Biochemist: This site on a hemerythrin-like domain-containing protein from Micromonosporaceae mixes small nonpolar side chains and exposed backbone with charges of both signs. How does a binder cover the greasy parts while accommodating the polar ones?

The target sequence is MNLPPLPPTGGETPGRSIVDLVNRQHRELLALLELDRSDDKVKSVIVAATSRHLCAEEQYLYPAIRAAVPGGEELADRELAEDQALLRLLGEEDLDSAAEAIRRHVAADAEELLPMLEQMVPPEDLIRLGNRMETAAEAAPTRPHPATPSTPPWNKVVDPLVGVVDKVRDVVTARTTYTRDL

The starting design, a 73-residue minibinder, is SKEILRLISKALIEIYIFGGYNDEEAFEKVKSLVKEGKYREAVEILKEAVKYAKPSVKEKAKKIIKKIEEELQ

Structure prediction before any mutation:
């Protein structure tokens, strides 16, 4: 196995484009949906991974769509509404309905949002967005919180605070929240 | 032209996403003006928005706006 090349320094933007990051997170979510959802650890990881993913998209993907894509305002509003519905399904533990919503979410991003963004945004800025989204996902809540703000700027303030609370709860309750721990 | 649209999109990303400017009415007005082909008016709003963006993005945002103005000449 070869080590990856060192990231460039100086005038280049190191990192991974938001398109590549979102596709990787989607592959993770789809893989989780193939596991046995009667297993409490599988349930908790689906909820945590989906919560982190939606939070990060709401902070960076949807605002970028609104800014760069013709008709992106309506597209972002639609996806935000579907995110809220998905968060409610996760909170109700209706994971079969949540799985269908996750698959629809993945398809919409792959067929509409990501191709349109890639046409309008230069590669350097896609990498900058990806770096921000990755950080946001790591700081994000691991539980659904549909009543908190879902758009910038307030979601960028509230989400990391709720994420700390969720992570403390996760430790105290020994909750599994990462795919690598299954 | 498509170049003007891409430059305006780039300015919006720089100012609103990376620069933290959060005036939603101004953002929506820029998008509306661009849809109507009123690029000079959109640029004037972007110039005002740059003043309130984080210092870290101001120079890049000004350069983008200058390129938009050059395309409009």
């Amino acid at each position: 196995m070869n080590l990856p090349p060192l990231p460039p320094t100086g005038g280049e933007t190191p990192g991974r484009s938001i398109v590549d990051l979102v596709n990787r997170q989607h592959r993770e979510l789809l893989a989780l949906l193939e596991l046995d959802r009667s297993d409490d650890k599988v349930k908790s990881v689906i909820v945590a991974a989906t919560s982190r993913h939606l939070c990060a998209e709401e902070q960076y993907l949807y605002p970028a769509i609104r800014a760069a894509v013709p008709g992106g305002e309506e597209l972002a509003d639609r996806e935000l509404a579907e995110d809220q519905a998905l968060l409610r399904l996760l909170g109700e533990e209706d994971l079969d309905s949540a799985a269908e919503a996750i698959r629809r979410h993945v398809a919409a991003d792959a067929e509409e949002l990501l191709p349109m963004l890639e046409q309008m945004v230069p590669p350097e800025d896609l990498i900058r967005l990806g770096n921000r989204m990755e950080t946001a996902a790591e700081a994000a809540p691991t539980r659904p919180h549909p009543a908190t703000p879902s758009t910038p700027p307030w979601n960028k303030v509230v989400d990391p605070l709720v994420g700390v609370v969720d992570k403390v709860r996760d430790v105290v309750t020994a909750r599994t929240t990462y795919t690598r721990d299954l | 032209s498509k170049e003007i649209l891409r430059l305006i999109s780039k300015a919006l990303i720089e100012i609103y996403i990376f620069g933290g400017y959060n005036d939603e009415e101004a953002f929506e007005k820029v998008k509306s003006l661009v849809k109507e082909g009123k690029y000079r008016e959109a640029v004037e709003i972007l110039k005002e928005a740059v003043k309130y963006a984080k210092p870290s993005v101001k120079e890049k945002a000004k350069k983008i706006i200058k390129k938009i103005e050059e395309e409009l000449q």

Structural biologist: Its first helix lies against the target's helices, with further contacts from a loop and its second and fourth helices. All structures and binding effects here are computed, and none has been checked by experiment.

Biochemist: What happens with N to H at position 22 of the binder?

Structural biologist: Predicted affinity increases. Both side chains reach from the loop after the first helix to the target's P153. The histidine ring may suit proline better, though the contacts show no clear cause, and the binder's K60 even loses its salt bridge to the target's D125. This variant becomes the working design.

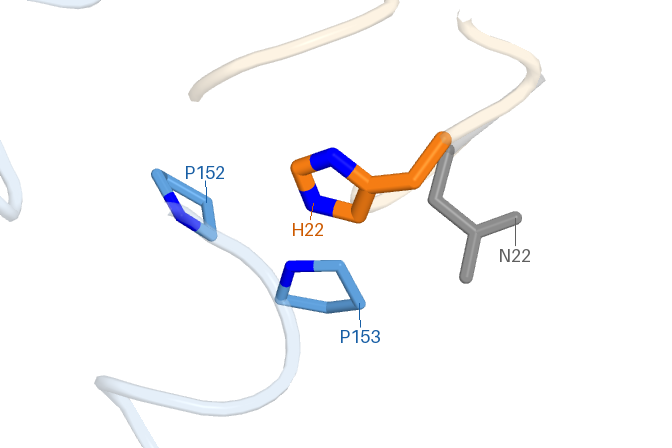
N to H at position 22 near P152 and P153, with the old side chain gray, the new one orange and target residues blue. These views use one predicted model apiece and draw its polar contacts as dashes; the text counts only contacts that most of the models share.

Biochemist: And L to V at position 12, in the first helix?

Structural biologist: There is a large predicted loss. Valine still meets the target's A67, as leucine does, but the binder's K31 loses its hydrogen bond to that alanine's backbone. The shorter, branched side chain may change how the helices sit together. Leucine stays.

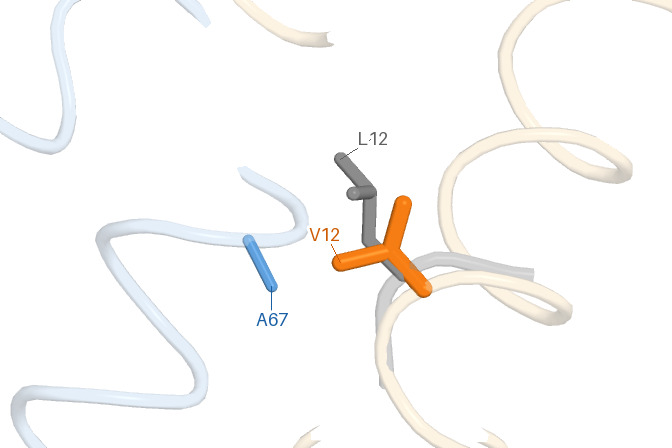
L to V at position 12, beside the target's A67.

Biochemist: Further along that helix, what about F to E at position 18?

Structural biologist: It is predicted to bind far worse. Phenylalanine rests against the target's R128, L129 and R132, whereas the glutamate variant has no reliably modeled placement. Two arginines might seem to invite an acid, but their hydrocarbon stems and the leucine probably form a surface that prefers a ring.

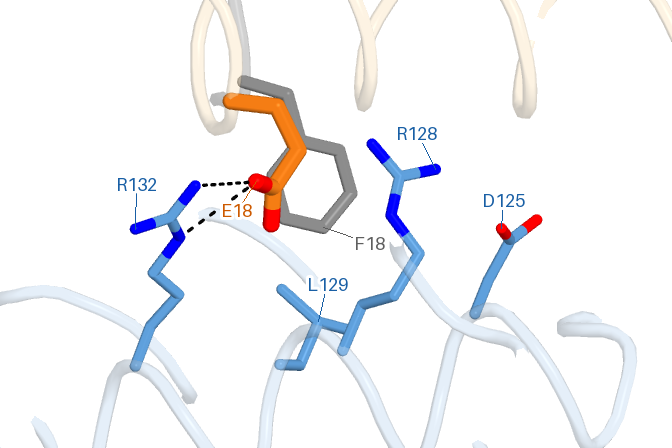
F to E at position 18, with the target's D125, R128, L129 and R132.

Biochemist: Back in the loop, what does H to V at position 22 do?

Structural biologist: Predicted affinity is essentially unchanged. Valine lies against the target's P153 too, so an aromatic ring seems unnecessary, and modest nonpolar contact may be enough. The working design keeps histidine.

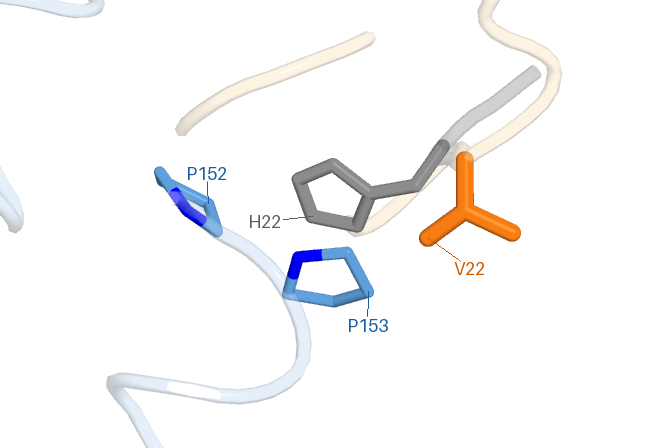
H to V at position 22, near the target's P152 and P153.

Biochemist: How does L to F at position 12 fare?

Structural biologist: Predicted affinity decreases sharply. Leucine's contact with the target's A67 gives way to a complex too uncertain to interpret. Taken with valine, this suggests a close fit in which being hydrophobic is insufficient and shape matters.

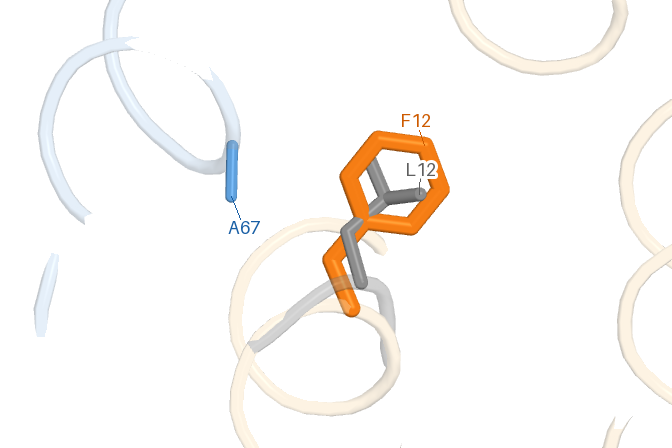
L to F at position 12, next to the target's A67.

Biochemist: In the second helix, what about K to M at position 31?

Structural biologist: That brings a large predicted loss. In the working design, lysine hydrogen-bonds to the backbone of the target's R66, A67 and V69, where a helix runs into a loop, and lies against E73. Methionine has similar reach but cannot donate those bonds, a likely reason the model finds no dependable binding arrangement.

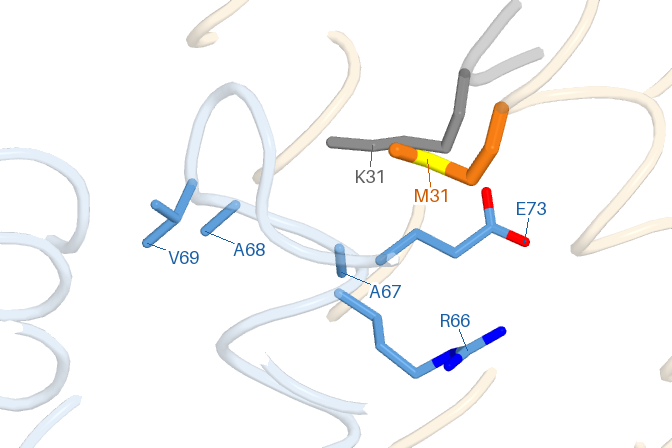
K to M at position 31, with the target's R66, A67, A68, V69 and E73.

Biochemist: And L to Q at position 5, early in the first helix?

Structural biologist: The variant is predicted to bind worse. Leucine only grazes the target's M120, and glutamine makes no lasting contact. The binder's S9 also moves its hydrogen bond from the backbone of the target's A68 to that of A67, so this peripheral position may influence how the helix sits.

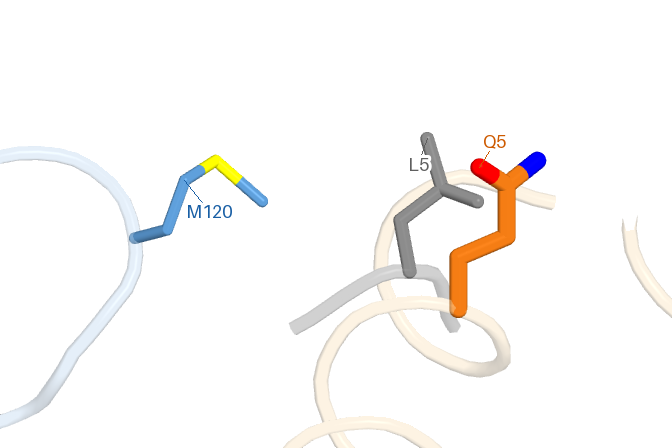
L to Q at position 5, near the target's M120.

Biochemist: What comes of K to N at position 31?

Structural biologist: Predicted affinity decreases steeply. Asparagine merely brushes the target's R66, and lysine's backbone hydrogen bonds are gone. An amide can donate such bonds, but this one is uncharged and probably too short to reach.

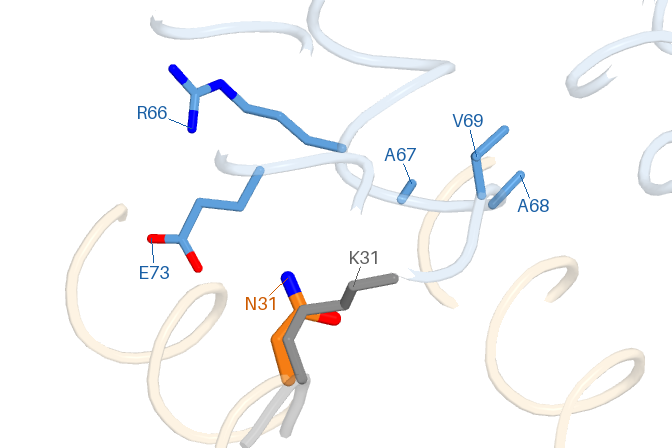
K to N at position 31, with the target's R66 through V69 and E73.

Biochemist: And K to E at position 31?

Structural biologist: The predicted loss is again large, with no trustworthy placement of the binder. Glutamate would present negative charge to the backbone carbonyls and the target's E73, where lysine offers an ammonium group. All three replacements suggest a need for both reach and a positive, hydrogen-donating tip. Lysine remains.

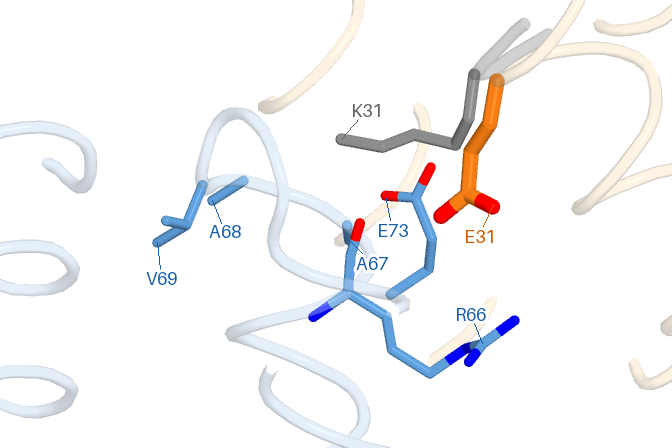
K to E at position 31, shown with the target's R66 through V69 and E73.

Biochemist: In the first helix, what does K to R at position 10 do?

Structural biologist: It gives a predicted gain. Lysine forms salt bridges with the target's E124 and D125, while arginine settles against P122 instead. The binder's K60 regains its bridge to D125, and its I17 loses contact with the target's L129. Arginine's broad, flat end may suit the proline while leaving D125 available to K60. R10 joins H22 in the working design.

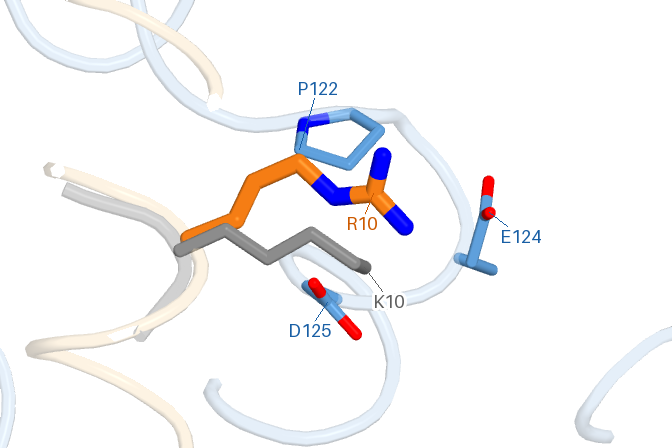
K to R at position 10, with the target's P122, E124 and D125.

Biochemist: What about L to F at position 5?

Structural biologist: Predicted affinity decreases. The ring presses against the target's P70 and M120, where leucine only skims M120, and the binder's I17 recovers contact with L129. However, the binder's I13 loses the target's A68, K31 loses its bond to V69, and S9 switches from A68 to A67. Glutamine produces that same switch, so both substitutions may unsettle the helix. Leucine is retained.

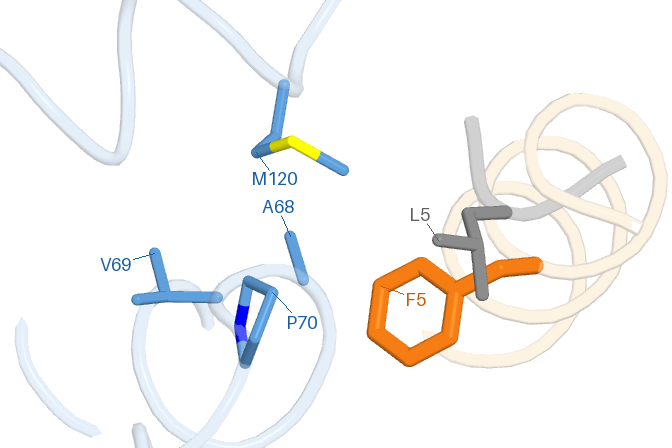
L to F at position 5, with the target's A68, V69, P70 and M120.

Biochemist: Next door, how does R to E at position 6 turn out?

Structural biologist: It is predicted to bind much worse. Arginine hydrogen-bonds to the backbone of the target's Q119 and leans on M120, while glutamate hardly reaches either. The binder's I13 also loses the target's A68, although I17 picks up L129. As at position 31, a long donor seems suited to an exposed carbonyl, which a carboxylate cannot satisfy.

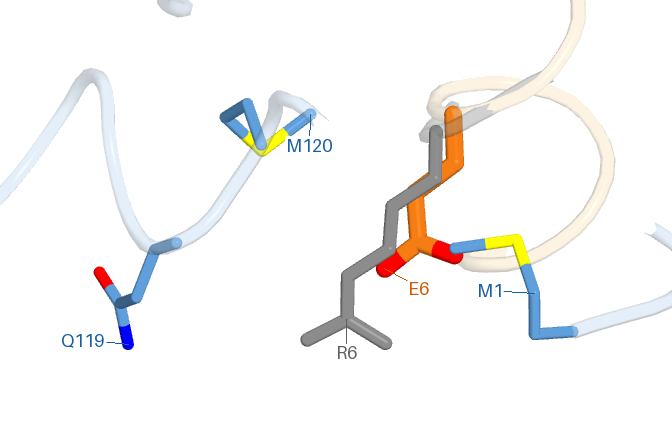
R to E at position 6, with the target's M1, Q119 and M120.

Biochemist: Over in the fourth helix, what about K to Q at position 60?

Structural biologist: Predicted affinity holds about level. Lysine pairs with the target's D125 but also sits near the positive R128. Glutamine has no persistent target contact, and the binder's I17 regains the target's L129. Losing an attraction and a repulsion together may roughly cancel. The working design keeps K60.

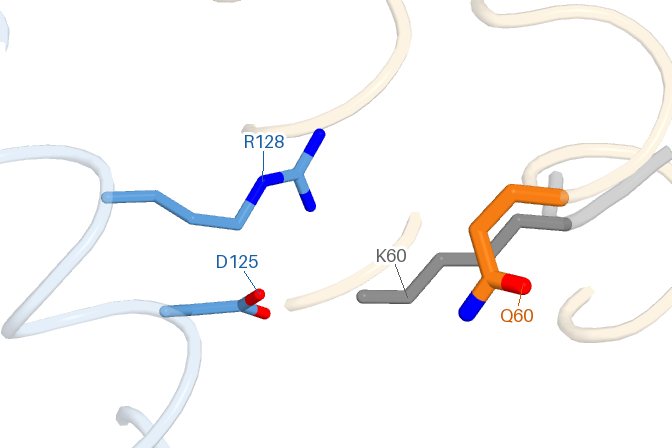
K to Q at position 60, near the target's D125 and R128.

Biochemist: What happens with I to F at position 17, in the first helix?

Structural biologist: A large predicted loss follows. Isoleucine nestles against the target's Y60 and P63, but with phenylalanine the model cannot settle on a convincing complex. The ring is probably too bulky for this spot.

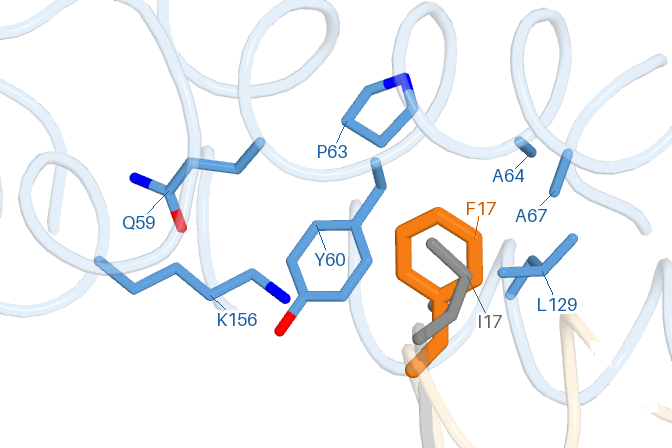
I to F at position 17, with target residues including Y60, P63, A64 and L129.

Biochemist: And I to V at position 17?

Structural biologist: There is no appreciable predicted change. Valine keeps the contact with the target's P63 and gives up Y60. The position apparently tolerates a slightly smaller branched side chain much more readily than a large ring. Isoleucine stays.

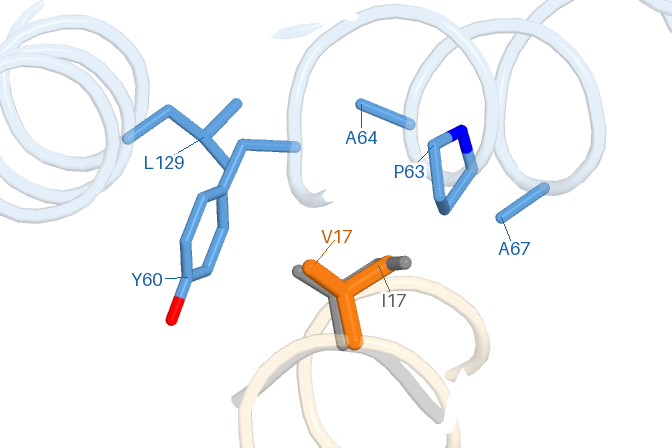
I to V at position 17, with the target's Y60, P63, A64, A67 and L129.

Biochemist: What does F to W at position 18 do?

Structural biologist: The variant is predicted to bind worse. Tryptophan keeps phenylalanine's contacts with the target's R128, L129 and R132 and adds a hydrogen bond to D125. Yet the binder's K60 loses D125, and its I17 loses the target's Y60. Similar losses are tolerated in other variants, so they are an incomplete explanation, and the larger ring may simply fit less well. Phenylalanine remains.

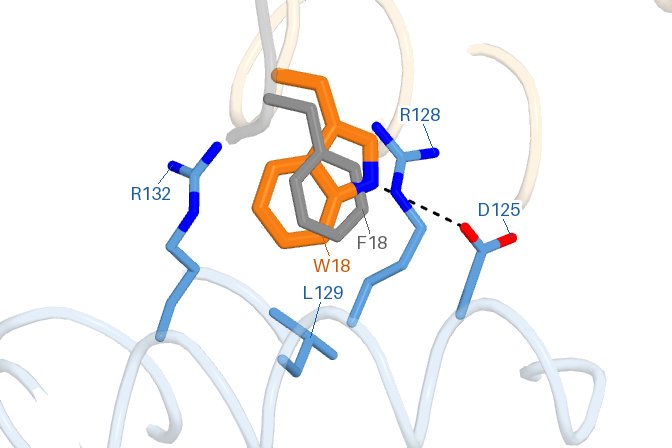
F to W at position 18, beside the target's D125, R128, L129 and R132.

Biochemist: In the second helix, what about F to R at position 27?

Structural biologist: Predicted affinity increases. Phenylalanine touches the target's R66 and A67, while arginine lies against R66 alone, despite their like charges. The binder's E28 loses its salt bridge to R66, but K31 gains one with the target's E73. That new pairing may outweigh the costs, though the contacts leave this uncertain. R27 enters the working design.

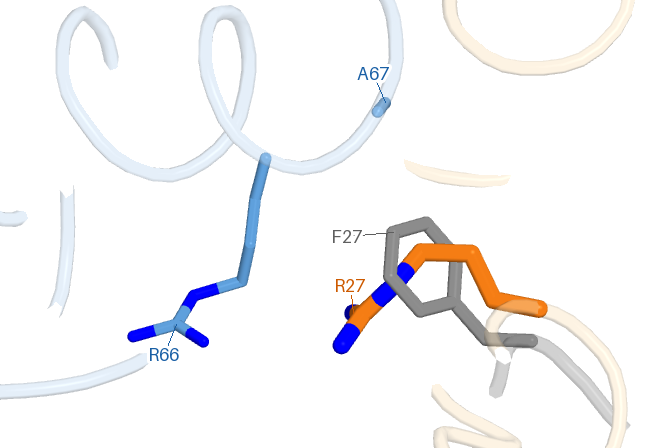
F to R at position 27, with the target's R66 and A67.

Biochemist: And D to N at position 23, in the loop?

Structural biologist: Predicted affinity stays much the same. Neither side chain keeps any contact with the target, which probably explains why removing the charge matters so little. Aspartate is kept.

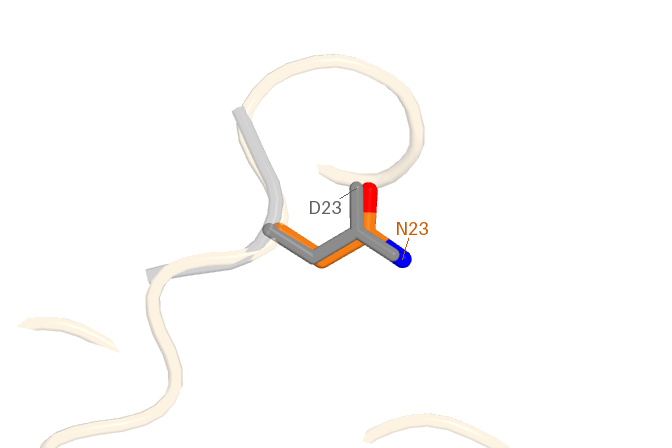
D to N at position 23, with no target residue close enough to be drawn.

Biochemist: Which design comes out best overall?

Structural biologist: The one combining N to H at position 22, K to R at position 10 and F to R at position 27. It shows a large predicted gain over the start, and its interface is modeled with confidence.

Its sequence is SKEILRLISRALIEIYIFGGYHDEEAREKVKSLVKEGKYREAVEILKEAVKYAKPSVKEKAKKIIKKIEEELQ

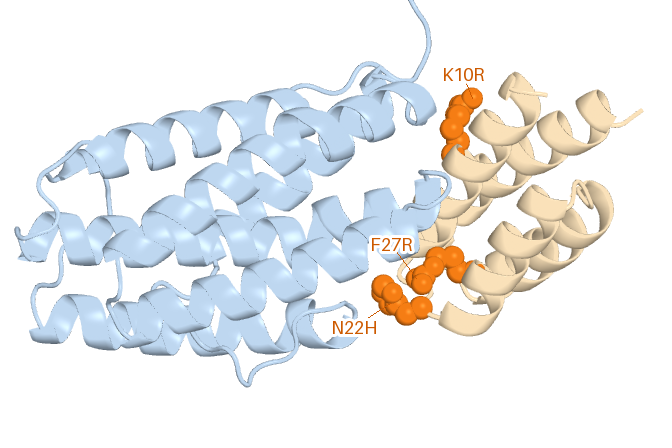
The whole final complex, with the target pale blue, the binder pale orange and side chains that differ from the start as orange spheres.

Biochemist: So what does this target want from a binder?

Structural biologist: The predictions favor a closely fitted nonpolar face on the first helix: leucine at 12 against the target's A67, isoleucine or valine at 17 against P63, and phenylalanine at 18 across R128, L129 and R132. They also favor long, positive donors at binder positions 6 and 31, reaching the target's backbone at Q119 and around R66 to V69. The binder's S9, I13 and E14 contribute contacts too, but no variant tests them.

Around that core, the preferred choices are leucine at 5, arginine at 10 and 27, and histidine or valine at 22, while positions 23 and 60 tolerate a neutral amide. The predictions argue against larger rings at 5, 12, 17 and 18, valine at 12, glutamine at 5, acids at 6, 18 and 31, and uncharged replacements for K31. An added contact is no guarantee of a predicted gain, so each substitution is best judged by what happens across the whole interface.